# Substitutions in a minibinder against a Lysobacter acyl carrier protein

A serine at the start of a helix was the landmark of the site on this target, an acyl carrier protein from Lysobacter. Beside it lay a hydrophobic patch bordered by glutamates. All structures and binding changes described here were predicted by computation, and none was observed in an experiment.

Target sequence: MSETTAYDTLVEVFRDELAIDPARVHPGASLIGELGFDSIAFAIGLVSIEEKLGVTLRQEELIVCKTVGDVARLIEQTRDRVAAAGPALPAASAVPAQ

Starting minibinder, 87 residues: SETRREEAEQLRRRLDRARRGLVEAARRKRLSEEKAERIARALVAIYRGEARRAGILSEEEIEAILEEAFEPLMRSARRLIARVAAQ

Folding the sequences together gives this model.
Amino acid sequence: MSETTAYDTLVEVFRDELAIDPARVHPGASLIGELGFDSIAFAIGLVSIEEKLGVTLRQEELIVCKTVGDVARLIEQTRDRVAAAGPALPAASAVPAQ
Amino acid sequence: SETRREEAEQLRRRLDRARRGLVEAARRKRLSEEKAERIARALVAIYRGEARRAGILSEEEIEAILEEAFEPLMRSARRLIARVAAQ
């Protein structure tokens, strides 16, 4: 149930919120040049990603993304930052033989 | 300031197109007032950044144009959302 990737969610957002044909979406697809993103599309995307994934992206980070893959990576990086802030994972947990 | 006047007019036209786009999005997909406001705030932030990067308008000019556009944007969205909800 929690195995849906950020990429799969992006395809849903593009289809459902932005009316983009899923057949046109692939990781290398240019947001502006191929998918026709404009400012309203970025604004809807920002809000919809936060709503669906609970991930708060900064608009200045999102608008510099060039491809669908860039957005997926940004989402995963943001998730990783939140997850890493929770548990402290000391290097000693690898238990060096000293 | 012919260049500054032209840039200000372009920013106003882009904001007006964005207003119509938000209204169309609200019409096509049932949006809550809260979601429409979040989209509107994100849109304003995007245009603020673009205008700042262009480097033509002053901060005061940018904020005045954005404030001028924000109230009509929200009024249009709220009116449509209320109308759709009543149906």
């Amino acid at each position: 149930m929690s195995e849906t990737t950020a990429y799969d969610t992006l395809v849903e957002v593009f289809r459902d919120e932005l009316a983009i044909d899923p057949a046109r979406v692939h990781p290398g697809a240019s947001l502006i040049g191929e998918l026709g993103f404009d400012s309203i599309a970025f604004a809807i995307g920002l809000v919809s990603i936060e709503e669906k994934l609970g991930v708060t992206l900064r608009q200045e980070e999102l608008i510099v993304c060039k491809t669908v893959g860039d957005v997926a990576r940004l989402i995963e990086q943001t998730r990783d930052r939140v997850a890493a802030a929770g548990p402290a994972l000391p290097a000693a947990s690898a238990v060096p033989a000293q | 300031s012919e260049t500054r006047r032209e840039e200000a007019e372009q920013l106003r036209r882009r904001l007006d197109r964005a207003r119509r786009g938000l209204v169309e999005a609200a019409r096509r997909k049932r949006l809550s007032e809260e979601k429409a406001e979040r989209i509107a705030r994100a849109l304003v932030a995007i245009y603020r950044g673009e205008a700042r990067r262009a480097g033509i308008l002053s901060e005061e000019e940018i904020e005045a144009i954005l404030e001028e556009a924000f109230e009509p944007l929200m009024r249009s969205a709220r009116r449509l959302i209320a109308r759709v909800a009543a149906q």

The binder faced the site mainly with its second helix. Its Ile39, Ala42, Leu43 and Ile46 covered the hydrophobic patch, while its Lys35 and Arg38, along with Lys29 in the preceding loop, formed salt bridges to the glutamates. Each round made a substitution in the baseline, meaning the best design so far, and was judged against it.

## Round 1: Arg38→Phe

As a variant of the starting design, Arg38→Phe was predicted to be a much weaker binder. Arg38, on helix 2, had rested against target Val47 and formed a salt bridge with target Glu50. Phenylalanine offered hydrophobic surface but no charge, so losing the bridge was a plausible cause. The variant could not be placed reliably on the target, which left its contacts unknown, and it was dropped.

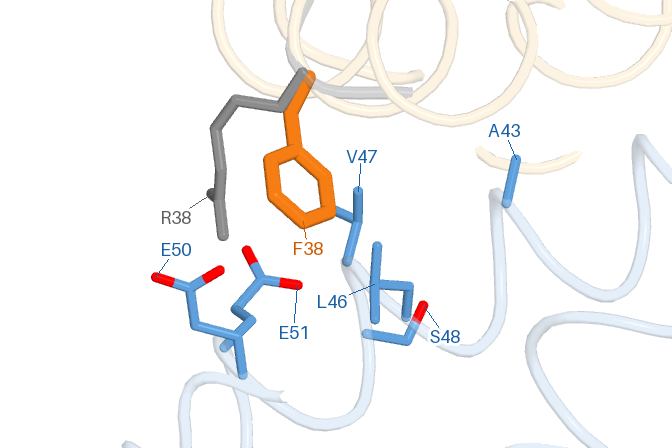
Arg38→Phe laid onto the earlier design's pose, with the old side chain gray, the new one orange and target residues, including Val47, Glu50 and Glu51, blue. Each close-up shows one of several predicted models, with close polar atoms joined by dashes; the discussion ignores those that don't recur across predictions.

## Round 2: Lys35→Tyr

For Lys35→Tyr, the computed consequence was much poorer binding. Lys35, on helix 2, had formed salt bridges with target Glu17 and Glu51 while lying against Val47 and Glu51. Tyrosine kept the packing and added a hydrogen bond to target Ser48, but the bridges were gone. A neutral hydrogen bond was apparently a poor exchange for a positive charge between carboxylates, and lysine stayed.

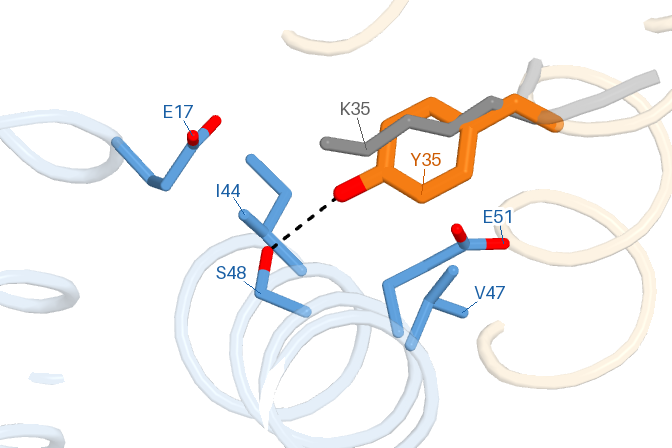
Lys35→Tyr with target Glu17, Val47, Ser48 and Glu51.

## Round 3: Ala45→Thr

Following Ala45→Thr, the modelled complex was less stable. Ala45, on helix 2, had touched target Gln59, and threonine kept that contact while adding a hydrogen bond to the same residue. The contacts therefore did not explain the decline. Threonine branches at its β-carbon and suits a helix less well than alanine, which may have outweighed the new bond. The baseline was unchanged.

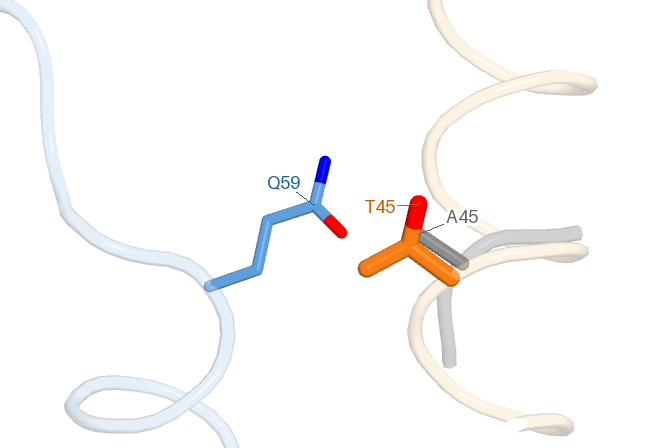
Ala45→Thr beside target Gln59.

## Round 4: Leu22→Val

Set against the baseline, Leu22→Val underperformed in predicted binding. Neither residue at this helix 1 position made lasting contact with the target, yet the salt bridge from binder Lys29 to target Glu17 disappeared. The shorter valine may have altered the binder's internal packing enough to shift the loop that followed the helix. Leucine was retained.

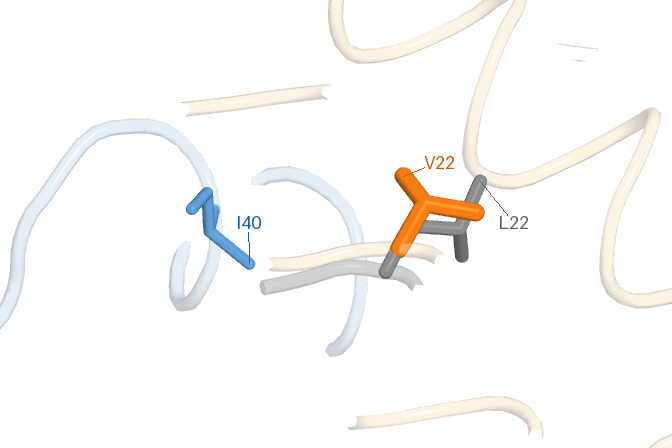
Leu22→Val with target Ile40.

## Round 5: Leu80→Met

Predicted binding with Leu80→Met improved. Position 80 lay on helix 3, and neither side chain engaged the target consistently. Elsewhere, binder Glu50 lost its hydrogen bond to target Ser39, so the contacts gave no reason for the gain. Flexible methionine may have fitted better among the binder's own helices. The substitution was carried forward into the new baseline.

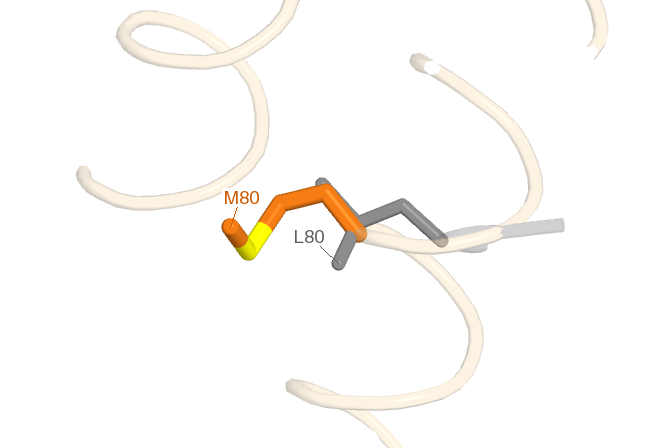
Leu80→Met, with no target residue near enough to be drawn.

## Round 6: Arg38→Phe

Made on the baseline that now carried Met80, Arg38→Phe again gave a much weaker predicted binder. The arginine had still been packed against target Val47 and paired with target Glu50, and once more the variant had no dependable placement. The repeat suggested that the need for this arginine did not depend on whether binder position 80 held leucine or methionine. Arg38 stayed.

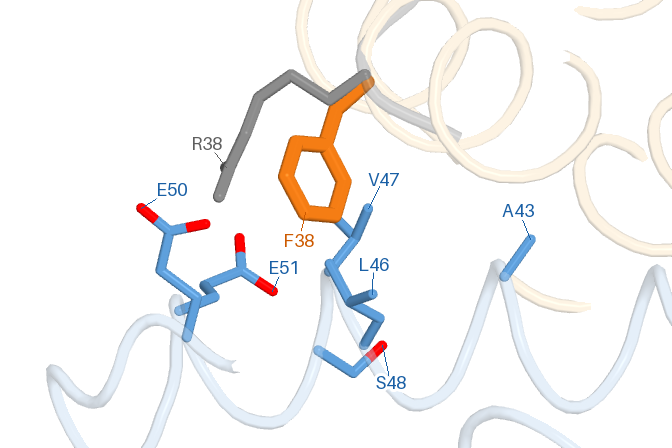
Arg38→Phe overlaid on the earlier design's pose, near target Val47, Glu50 and Glu51.

## Round 7: Ile46→Ser

The effect of Ile46→Ser was to worsen computed binding. In the baseline, this helix 2 isoleucine nestled among target Phe42, Ala43, Gln59 and Ile63. Serine held on to Gln59 alone. Being small and polar, it probably left uncovered the nonpolar surface that isoleucine had buried, and it was not adopted.

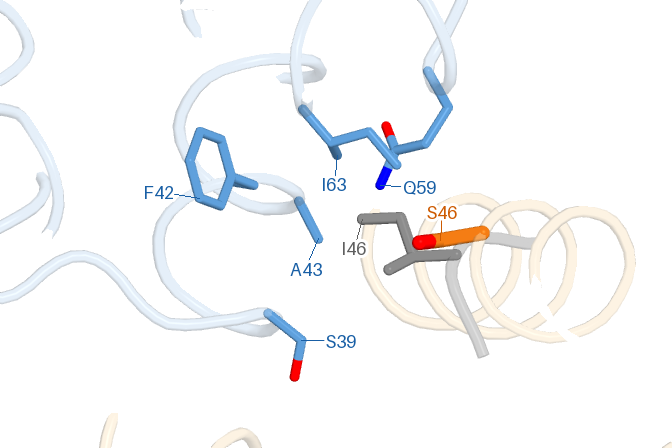
Ile46→Ser among target Phe42, Ala43, Gln59 and Ile63.

## Round 8: Ile46→Trp

After Ile46→Trp, the complex was predicted to be less stable. Tryptophan still met target Phe42 and Ile63 and reached Ser39, but gave up Ala43 and Gln59. Farther away, binder Lys29 gained a hydrogen bond to the backbone of target Asp16, while binder Arg28 lost one to the backbone of target Glu17. Hydrophobicity alone did not seem sufficient here, and the broad ring may have changed how the binder sat. Isoleucine was kept.

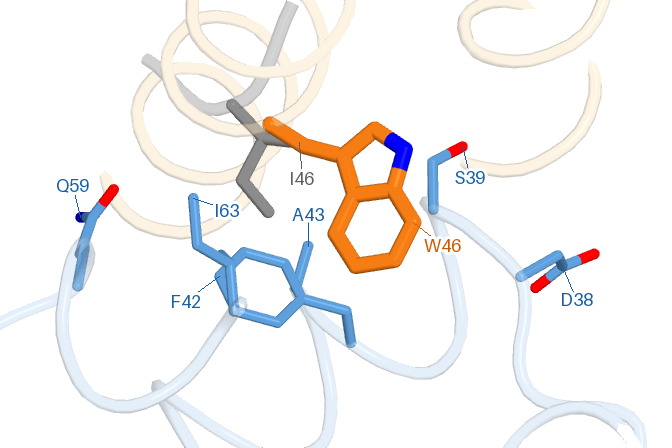
Ile46→Trp with target Ser39, Phe42, Ala43, Gln59 and Ile63.

## Round 9: Ile46→Asn

Ile46→Asn fell short of the baseline in modelled binding. Asparagine only grazed target Ser39 and Gln59, and the packing against Phe42, Ala43 and Ile63 was lost. A new contact between binder Lys29 and target Asp16 did not make up the difference. Asparagine is closer to isoleucine in size than serine is, but it too is polar. Together with the tryptophan result, this suggested that the position needed both nonpolar character and a fitting shape, and Ile46 remained.

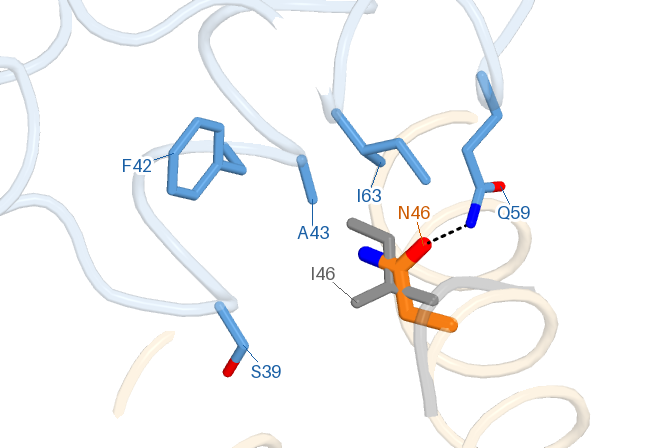
Ile46→Asn near target Ser39, Phe42, Gln59 and Ile63.

## Round 10: Lys29→Ala

Expected binding with Lys29→Ala held at about the same level. The loop lysine had lain against target Glu17 and formed a salt bridge with it, whereas alanine merely brushed target Asp16 and Glu17. This bridge seemed to be worth much less than those from helix 2, perhaps because ordering a lysine on a loop costs about as much as the pairing returns. With no gain, the baseline kept lysine.

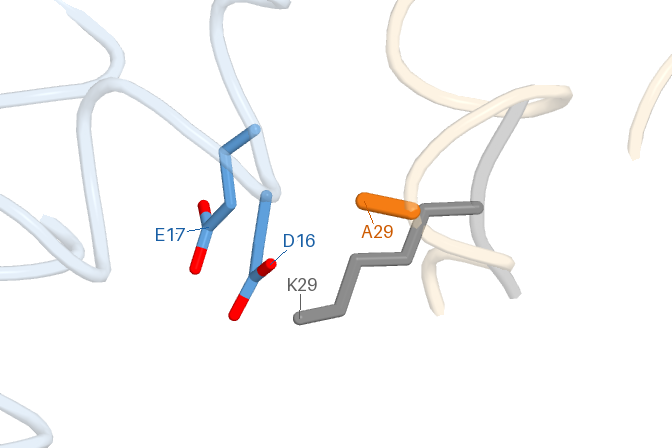
Lys29→Ala beside target Asp16 and Glu17.

## Round 11: Glu50→Asp

The binder variant Glu50→Asp was predicted to be about as effective as the baseline. This helix 2 glutamate had been only in marginal contact with target Ser39 since Met80 came in. The shorter aspartate kept the negative charge and made a similarly faint contact with target Ile63. Neither acid appeared to contribute much to the interface, and glutamate was left in place.

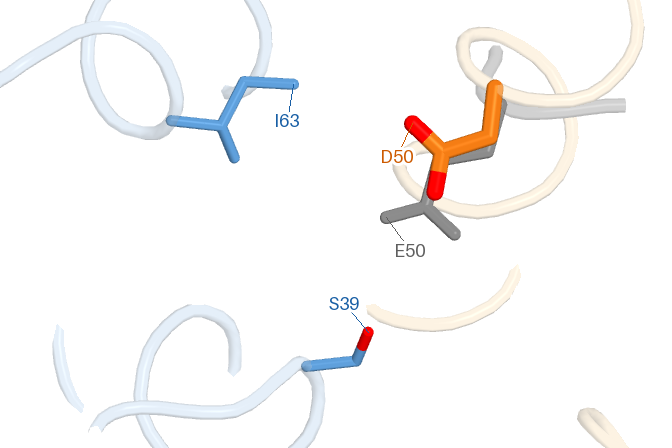
Binder Glu50→Asp with target Ser39 and Ile63.

## Round 12: Ala18→Leu

In the case of Ala18→Leu, predicted binding worsened sharply. Ala18, on helix 1, had just skimmed target Ile40, and leucine made only slight contact with target Ser39 and Ile40. So small a change at the interface did not account for so large a loss. One possibility was that leucine crowded the binder's own helices and disturbed the face they presented. Alanine stayed.

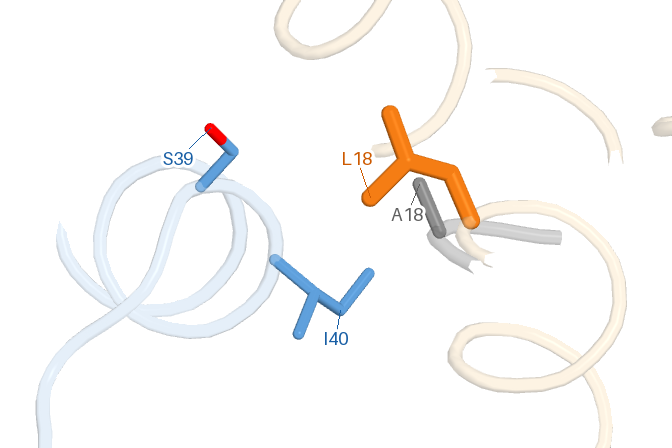
Ala18→Leu near target Ser39 and Ile40.

## Round 13: Ala42→Val

Following Ala42→Val, the computed complex lost stability. Ala42, in the middle of the binding face of helix 2, had sat against target Ala43. Valine kept that contact and added target Leu46, and binder Lys35 gained a hydrogen bond to target Ser48. However, binder Ile46, a helical turn away, lost target Ala43, Gln59 and Ile63 and picked up Ser39. The extra bulk probably displaced a more valuable neighbor, and the substitution was set aside.

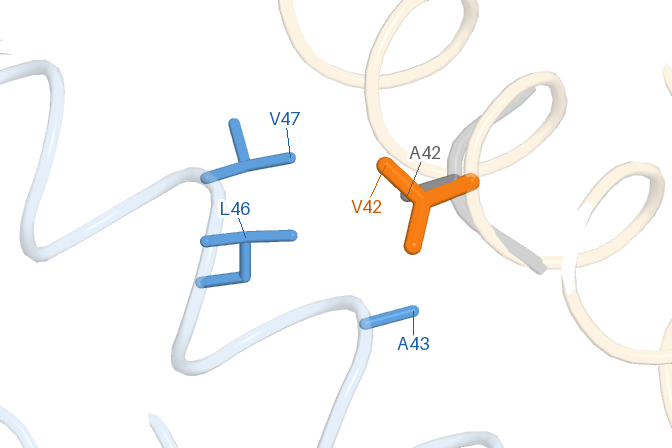
Ala42→Val facing target Ala43, Leu46 and Val47.

## Round 14: Arg38→His

Arg38→His trailed the baseline by a wide margin in predicted binding. Histidine preserved the contact with target Val47 but made no salt bridge to target Glu50. Binder Arg28 also lost its hydrogen bond to the backbone of target Glu17, and binder Ile46 came away from target Gln59. Histidine is shorter than arginine and mostly uncharged at neutral pH. As with phenylalanine, the result pointed to a need for reach and positive charge, and arginine was retained.

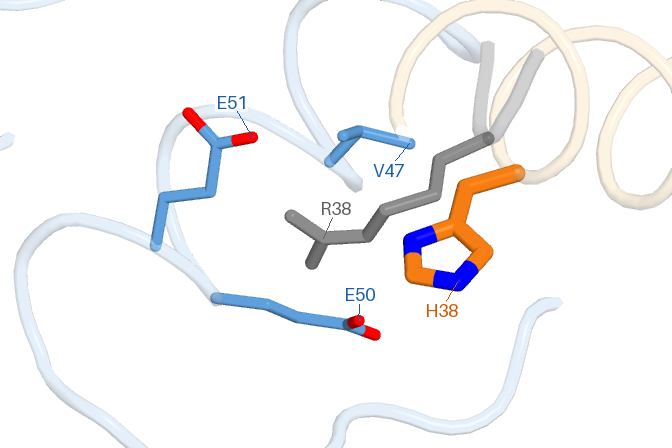
Arg38→His with target Val47, Glu50 and Glu51.

## Round 15: Tyr47→His

Modelled binding with Tyr47→His improved. Tyr47, on helix 2, had leaned on target Ser39 without a hydrogen bond. Histidine kept the packing and formed such a bond to the serine. Its smaller ring carries nitrogens closer to the backbone than the hydroxyl of tyrosine, which likely put a polar partner at a suitable distance. His47 joined Met80 in the baseline.

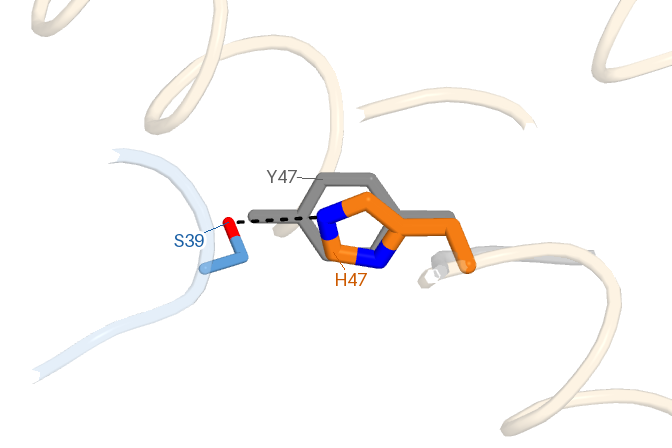
Tyr47→His beside target Ser39.

## Round 16: Lys29→Arg

As a variant of that baseline, Lys29→Arg was predicted to bind about equally well. Lys29 had been hydrogen bonded to the backbone of target Asp16, in addition to its packing and salt bridge with target Glu17. Arginine reproduced all of this and also lay against Asp16. Since neither trimming this side chain nor enlarging it had mattered much, the position appeared tolerant. Lysine was kept.

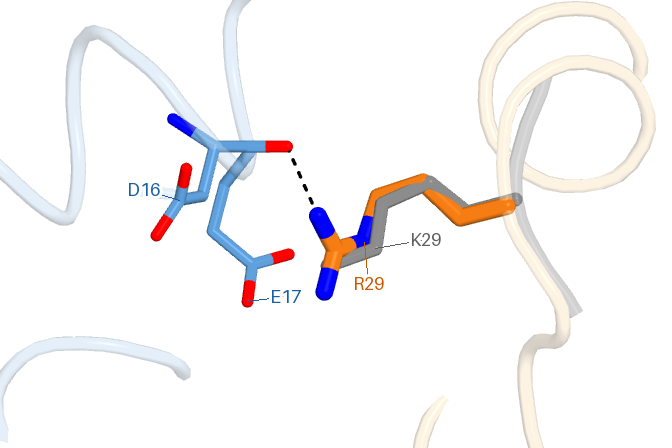
Lys29→Arg with target Asp16 and Glu17.

## Leu80→Met + Tyr47→His

The best design overall carried Leu80→Met + Tyr47→His. It was predicted to bind far better than the starting design, and its interface was modelled with confidence.

Final sequence: SETRREEAEQLRRRLDRARRGLVEAARRKRLSEEKAERIARALVAIHRGEARRAGILSEEEIEAILEEAFEPLMRSARRMIARVAAQ

In this complex, binder Arg38 paired with target Glu51 as well as Glu50. Binder Ala45 lay against Pro96 in the target's tail, and binder Arg48 packed against target Gln98 and bonded to its backbone. No round isolated the value of those contacts.

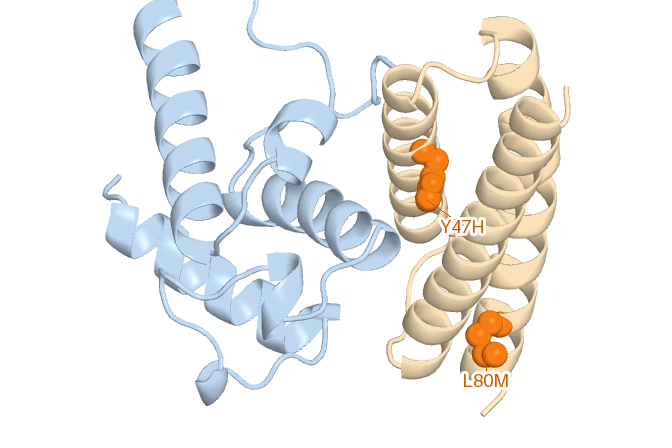
The whole final complex, with the target pale blue, the binder pale orange and the side chains changed by Leu80→Met + Tyr47→His as orange spheres.

## What the predictions favored against this target

The predictions favored a helix with a closely fitted nonpolar center and long, positively charged side chains beside it. Binder Lys35 and Arg38 lay across target Val47 and reached target Glu17, Glu50 and Glu51, and every aromatic replacement tried for them was very costly. Binder position 46 did best with isoleucine against target Phe42, Ala43 and Ile63. Binder Ile39 and Leu43 covered the rest of the patch but were never varied. At target Ser39, a compact hydrogen-bonding histidine at binder position 47 was preferred to tyrosine.

Behind the binding face, the predictions favored binder Ala18, Leu22 and Met80, while binder positions 29 and 50 tolerated the changes tried. They argued against removing the positive charges on helix 2 at 35 and 38, placing a polar or oversized residue at 46, and replacing the alanines at 42 and 45 with β-branched residues, even when those added a contact.